Designing a nanobody against a NUDIX hydrolase

How does a binder complement a surface that mixes opposite charges with nonpolar side chains and exposed backbone? That is the problem at this site on a NUDIX hydrolase from Pseudomonadota, where any polar group that is covered gives up water and needs a new partner. All structures and effects on binding here are a model's presumably reasonable guesses, and none has been measured.

Target sequence: MSKNEIDVGQIRRWFDKIDARKGIGQELYLAISQMTPSVNVDLIIKSPDDTSTLLTWRDDQYYGPGWHVPGGVIRFKEKMIERVYKVAITEFNRDLVEVNGPVGFHEMFNHTRDVRGHFVSFVFSVKFNKPPDPSLEVISEPFNGGWCWFDSCPNELIPNQAALKKYL

Starting nanobody: QVQLQESGGGLVQPGGSLRLSCAASGSIFSFIAMGWYRQDPGKGRELVALITNGGGTAYAGSVKGRFTISRDNAKNTVYLEMSSLKPEDTAVYYCNAERRGVGKYTDEFWGQGTQVTVSS

Computed backbone of the complex, before any changes:
């Protein structure tokens, strides 16, 4: 057999030992991310008057730095609405008073990189129960984890989220 | 490898109280959130209470005012204080912890579950 041939039987035996509900870790996630699409939710967080959208600044190794529409990867056997609420609480420490969706979906392809190279994202329009943490507001220089309200799409929205501009 | 161990479940009469504990094998500050879910047979798990690294809490509507989530950083333990228990609170309660991974990915960890039964 060629050195490049893959022993699928052994791969199956290793996967049989994995319990995804006990966590698979970042390295295994990265490996899987080059073989199947990641399924996400993305949150279009609207101001109470619907005039602005909240974005977060991320120094993402693969898709940053830049403004991001916040979201999360849907976990194995997790309902997408559950992930919507968990994104709100874990990223912003906020509950949601309005959740509409999915209002759409988007596909993203990185045509030059396979790792984290394919996403299918379900888009939700949401509103926080109260204003986000003012200590994380970006006033001038963006920082990882900071947020800001935008009346229109900023120039520094990460390119792989270009399809989401229509919601901003 | 993270392990979560629940304790404190049992049989209690309606109106009674229980305290659930979830001990983590490592520092709980490494998690962005920890919490409690419960599950009836044949249904999905539902969130009961969540506590974030920053100290924020969230509760299911059915338990607000009766349940309190807290943490003890020195013991790497999260607690659920349950009071005014009702028969409909009968379920297996699971501890959950979530750790940030790359990008929008998070790693999740679950305990084995502890039975709470509210019955006369």
């Amino acid at each position: 057999m060629s050195k490049n041939e893959i022993d699928v039987g052994q791969i199956r035996r290793w996967f049989d030992k994995i319990d995804a509900r006990k966590g698979i870790g970042q390295e295994l996630y990265l490996a899987i991310s080059q073989m199947t699409p990641s399924v996400n939710v993305d949150l279009i967080i609207k101001s109470p008057d619907d005039t602005s959208t909240l974005l977060t600044w991320r120094d993402d190794q693969y898709y940053g730095p830049g403004w991001h529409v916040p979201g999360g990867v849907i976990r194995f056997k997790e309902k997408m609405i559950e992930r919507v609420y968990k994104v709100a609480i874990t990223e912003f420490n906020r509950d949601l008073v309005e959740v509409n969706g999915p209002v759409g979906f988007h596909e993203m392809f990185n045509h030059t990189r396979d790792v984290r190279g394919h996403f299918v994202s379900f888009v939700f329009s949401v509103k926080f129960n109260k204003p986000p943490d003012p200590s994380l507001e970006v006033i001038s220089e963006p920082f990882n984890g900071g947020w800001c309200w935008f009346d229109s799409c900023p120039n520094e929205l990460i390119p792989n989220q270009a399809a989401l501009k229509k919601y901003l | 490898q993270v392990q979560l161990q629940e304790s404190g479940g049992g049989l209690v009469q309606p109106g009674g109280s229980l305290r659930l504990s979830c001990a983590a094998s490592g520092s709980i500050f490494s998690f962005i959130a920890m919490g409690w879910y419960r599950q009836d047979p044949g249904k999905g798990r539902e969130l009961v209470a969540l506590i974030t690294n920053g100290g924020g809490t969230a509760y299911a509507g059915s338990v607000k005012g009766r349940f309190t989530i807290s943490r003890d950083n020195a013991k790497n333990t999260v607690y659920l204080e349950m009071s005014s228990l009702k028969p409909e609170d009968t379920a297996v309660y699971y501890c959950n912890a979530e750790r940030r991974g790359v990008g929008k990915y998070t790693d999740e960890f679950w305990g084995q579950g502890t039975q709470v039964t509210v019955s006369s």

Residues are numbered sequentially along each chain, not by an antibody scheme. Each round mutates the nanobody and compares the result with the parent sequence, the best design so far.

Round 1. What does E98→W do in CDR3? Prediction: The mutation is deleterious. Binder E98 forms salt bridges with R83 and K86 on a target helix and also packs against K86. With tryptophan, the model cannot place the nanobody with any confidence, so there are no new contacts to interpret. Lost charge pairing, added bulk or both could be responsible. E98 stays.

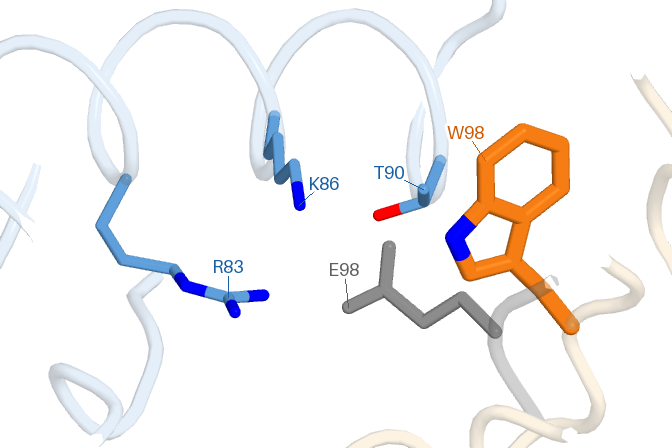
E98→W near target R83, K86 and T90, with the old side chain in gray, the new one in orange and target residues in blue. Dashes in these pictures mark polar contacts in a single prediction; the discussion ignores those that don't recur across predictions.

Round 2. How does T106→S, also in CDR3, fare? Prediction: It is neutral. The backbone hydrogen bond to target R75 survives, while the side chain trades a hydrogen bond with target R83 for one with R75. Elsewhere, CDR2 gains contacts with target K86 and N93, and CDR3 loses contacts with target Y29 and G25. Threonine's methyl group seems dispensable, but with no net gain the parent sequence is unchanged.

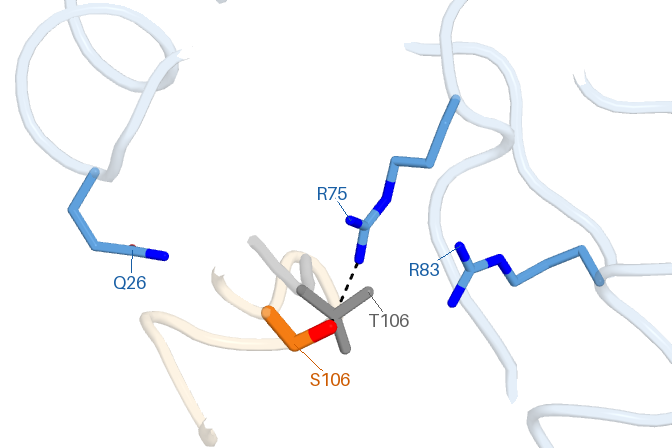
T106→S with target Q26, R75 and R83.

Round 3. What follows from K104→R in CDR3? Prediction: Binding improves. Both residues form a salt bridge with target D42, hydrogen-bond to the backbone of V69, pack against G71 and G72, and pair backbone to backbone with V73. The shifts elsewhere match those of the neutral round 2, so the contacts do not explain the gain. Arginine's broad, flat guanidinium group may simply fit this acidic, glycine-lined spot better. R104 enters the parent sequence.

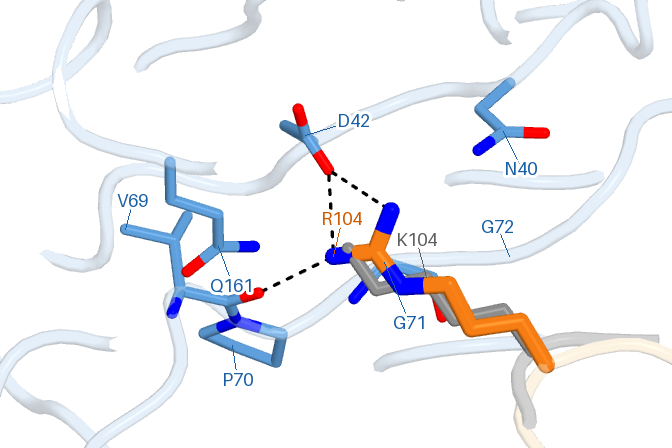
K104→R with target D42, V69, G71 and G72.

Round 4. What is the effect of I32→L in CDR1? Prediction: Affinity rises sharply. Isoleucine packs against target T90, yet leucine holds no consistent contact here. Elsewhere, binder R45 gains a hydrogen bond to the backbone of target R21, binder T52 packs against target N93, and binder E108 packs against target G23 while losing its salt bridges to R83 and K86. Moving the side chain's branch point may let the nanobody settle differently, though the local contacts cannot account for the gain. L32 is carried forward.

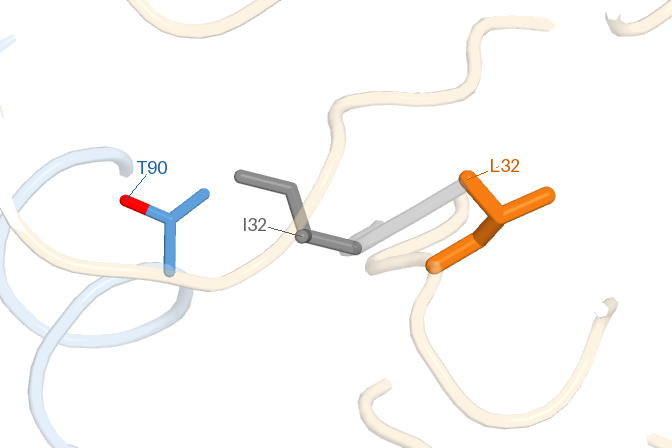
I32→L with target T90.

Round 5. What about A33→V, the next position in CDR1? Prediction: The change is harmless but brings no advantage. Alanine only grazes target I89 and T90, whereas valine packs against T90. There appears to be room for a slightly larger nonpolar group, but little reward for filling it. The parent sequence keeps A33.

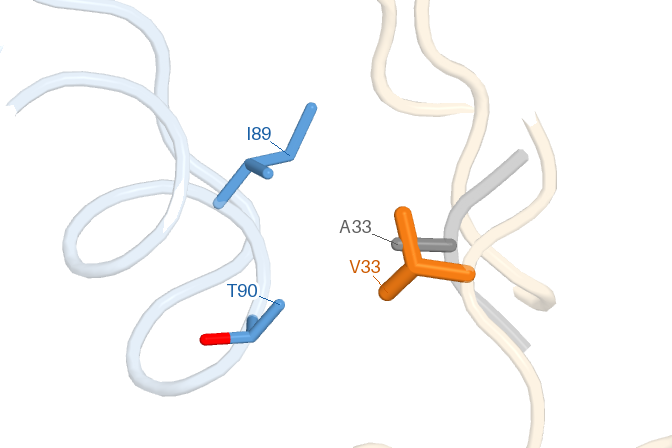
A33→V with target I89 and T90.

Round 6. How does the design respond to R104→T? Prediction: The mutation impairs binding. Threonine still touches target G71 and finds a hydrogen bond to target R116, but the D42 salt bridge, the packing on G72 and the backbone pairing with V73 all disappear. A short, uncharged side chain probably cannot reach far enough to anchor the loop. R104 remains.

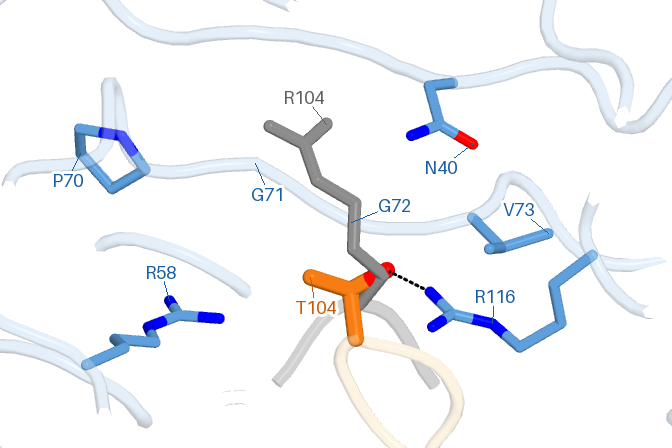
R104→T with target G71, G72, V73 and R116.

Round 7. What does R104→Y do at the same position? Prediction: Affinity falls. Tyrosine preserves the packing on target G71 and G72 and the pairing with V73. It also packs against target H68 and hydrogen-bonds to Q161 and the V69 backbone, but it offers D42 no salt bridge. Filling the space with a well-connected ring apparently does not make up for the missing charge, and arginine is retained.

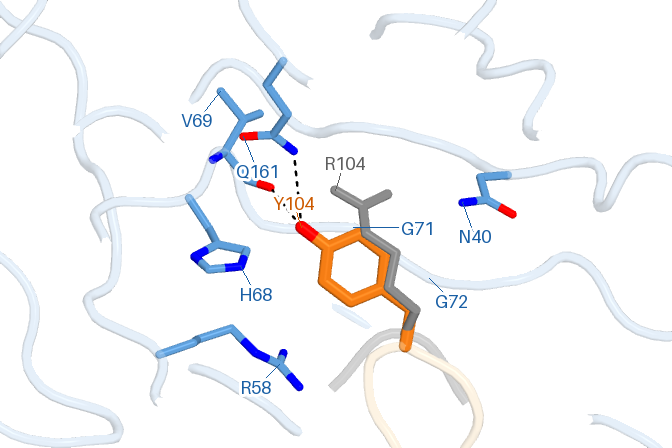
R104→Y with target H68, V69, G71, G72 and Q161.

Round 8. What comes of Y105→W in CDR3? Prediction: It is harmful. Tyrosine packs against target Y29, V73 and R75, and its backbone hydrogen-bonds to Q26. Tryptophan keeps that packing and extends it to target I24 and Q26, but the backbone bond is lost, as is the pairing of binder R104 with target V73. The larger ring may push the loop out of register. Y105 stays.

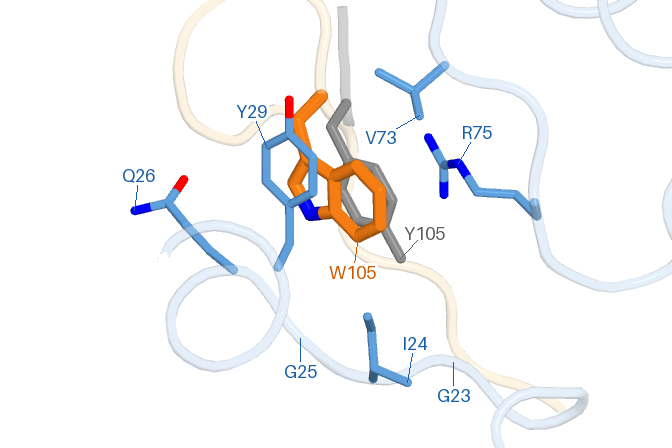
Y105→W with target I24, Q26, Y29, V73 and R75.

Round 9. How does Y105→R compare with the parent sequence? Prediction: This mutation is deleterious. Arginine reproduces tyrosine's packing and its backbone bond to target Q26, but brings a positive charge close to target R75. Farther away, framework residue L47 of the binder loses its hold on target E82. Charge repulsion and the loss of a rigid aromatic face are plausible causes, and tyrosine is kept.

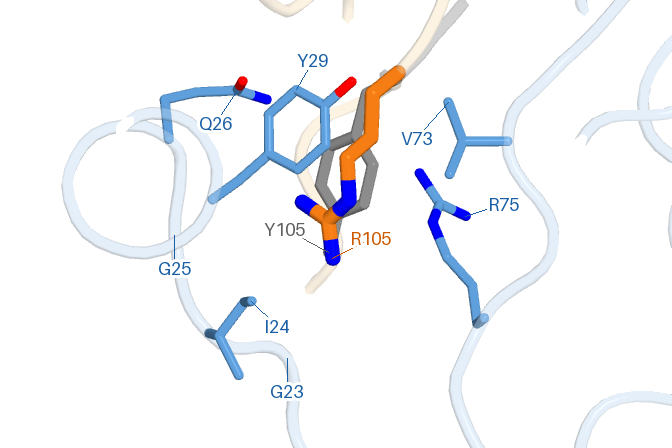
Y105→R with target Q26, Y29, V73 and R75.

Round 10. What happens with R104→K, now that L32 is present? Prediction: Affinity drops steeply. Lysine keeps the contacts with target D42, G71, G72 and V73 and adds a hydrogen bond to the V69 backbone, so the local contacts leave the drop unexplained. Some contacts are gained elsewhere, but binder R45, L47 and E108 lose theirs with target R21, E82 and G23, respectively. Together with round 3, this suggests that positive charge alone is not enough and that arginine's shape matters. R104 is retained.

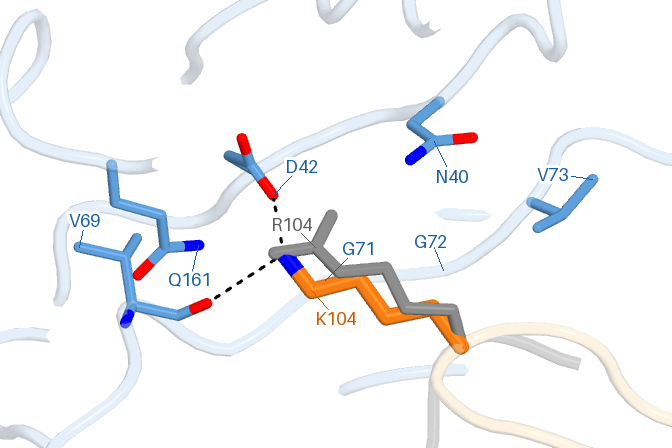
R104→K with target D42, V69, G71, G72 and V73.

Round 11. What is the result of T106→D? Prediction: Binding is impaired. The backbone hydrogen bond to target R75 persists, and the new carboxylate forms no salt bridge with that arginine. The contacts show no clear cause. An unpaired charge may be costly to shield from water, particularly beside the binder's own acidic D107 and E108. Threonine stays.

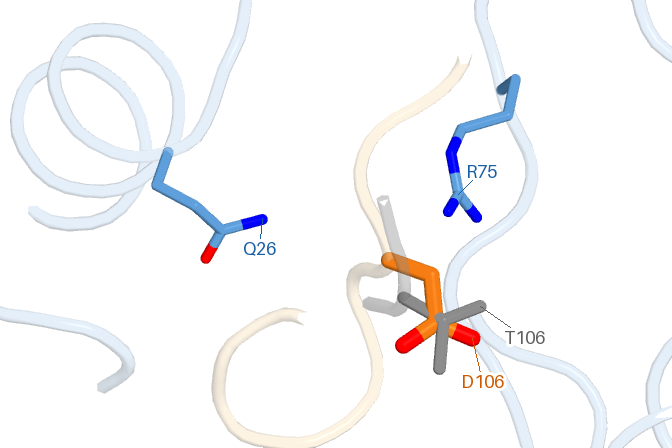
T106→D with target Q26 and R75.

Round 12. What does T52→A do in CDR2? Prediction: It is strongly beneficial. Alanine gives up threonine's hydrogen bond to target N93 but still packs against I89 and N93. Meanwhile, the backbones of binder G54 and G55 gain hydrogen bonds to N93, and binder L50 gains packing on target Y85. The smaller side chain probably lets the glycine-rich loop draw closer, so that its main chain can satisfy the asparagine. A52 joins the parent sequence.

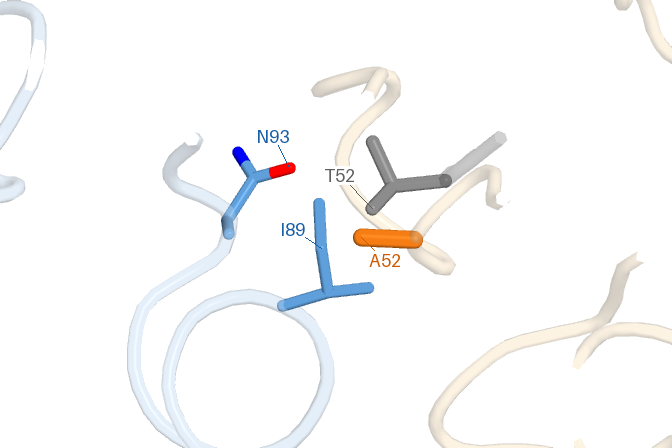
T52→A with target I89 and N93.

Round 13. How does A52→R fare? Prediction: The mutation is very harmful. Arginine packs against target I89, T90 and N93 and hydrogen-bonds to the backbones of I89 and T90, while binder E108 regains salt bridges to target R83 and K86. However, binder L47 loses its contacts with target E82, and binder L50 comes away from target Y85. The long side chain likely props the nanobody away from this helix. A52 is kept.

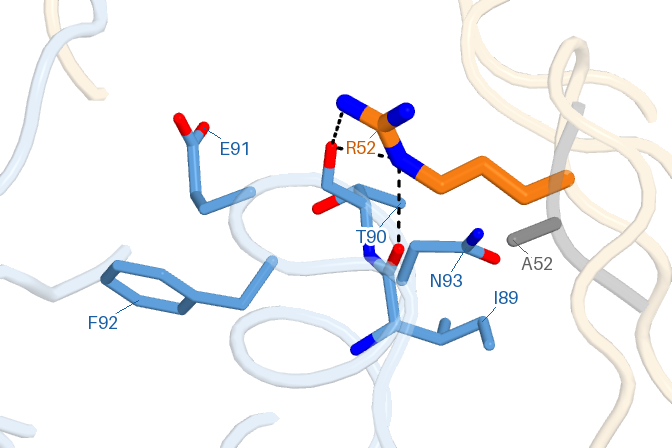
A52→R with target I89, T90 and N93.

Round 14. What follows from T106→N? Prediction: The effect on binding is neutral. Asparagine keeps the backbone hydrogen bond to target R75 but lacks the side-chain bond that threonine makes to it in this parent sequence. Binder V102 also loses its packing on target L30. As with serine, a small, uncharged polar residue seems sufficient here. The parent sequence keeps T106.

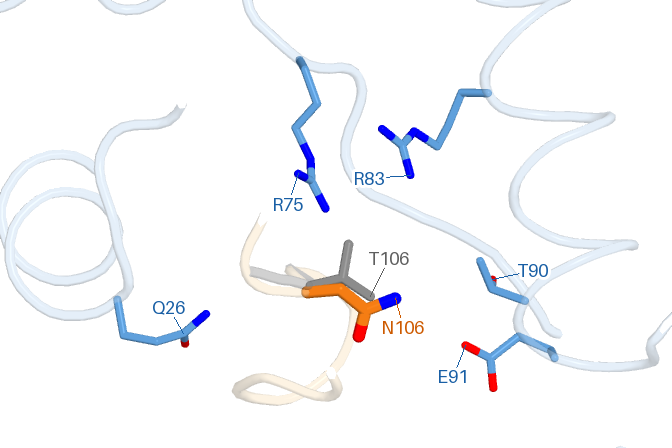
T106→N with target Q26, R75 and R83.

Round 15. What is the effect of A52→E? Prediction: Affinity falls. Glutamate leaves target I89, packs against N93 and R94, hydrogen-bonds to N129 and the D95 backbone, and forms a salt bridge with K130. Despite some gains elsewhere, binder L32, G55 and A58 lose their contacts with target T90, N93 and I89, respectively. Reaching new partners seems to cost the close fit that alanine allows, and A52 remains.

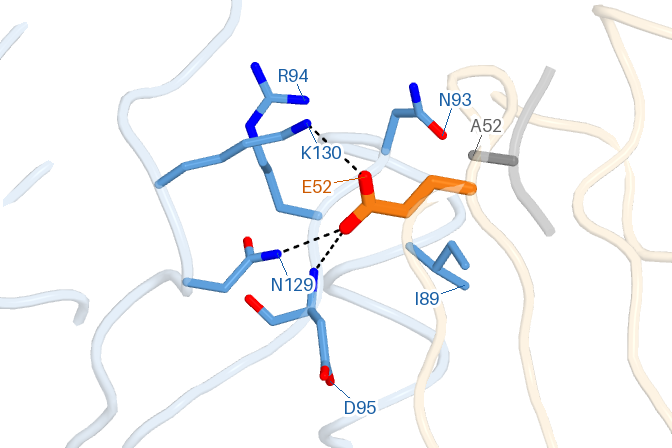
A52→E with target N93, R94, D95, N129 and K130.

The best design overall carries I32→L + T52→A + K104→R. It is predicted to bind far better than the starting nanobody, and its interface is modelled with confidence.

Final nanobody: QVQLQESGGGLVQPGGSLRLSCAASGSIFSFLAMGWYRQDPGKGRELVALIANGGGTAYAGSVKGRFTISRDNAKNTVYLEMSSLKPEDTAVYYCNAERRGVGRYTDEFWGQGTQVTVSS

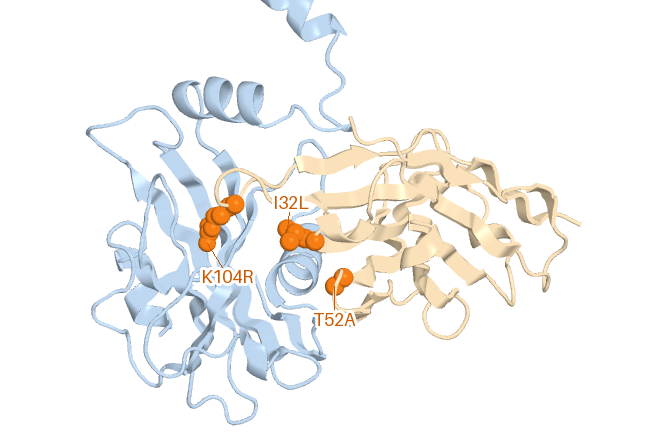
The whole final complex, with the target in pale blue, the binder in pale orange and the side chains that differ from the start as orange spheres.

What does this target want from a binder? In CDR3, the predictions favor arginine at 104, paired with target D42 and lying against G71 and G72, over lysine, threonine or tyrosine. They favor tyrosine at 105, against target Y29, V73 and R75, over a larger ring or a positive charge. Glutamate at 98 complements target R83 and K86, although tryptophan is the only alternative tried. Position 106 holds target R75 through its backbone and accepts threonine, serine or asparagine, but aspartate is best avoided.

Along the target helix and the loop that follows it, the predictions favor a close fit. A small alanine at binder position 52 sits against target I89 and N93 while the CDR2 glycines hydrogen-bond to N93, and long, charged side chains at 52 are disfavored. Leucine is preferred to isoleucine at 32 and packs against target T90 in the final model, while 33 takes alanine or valine. Above all, the predictions argue against adding bulk for new local contacts when it costs backbone hydrogen bonds or packing elsewhere.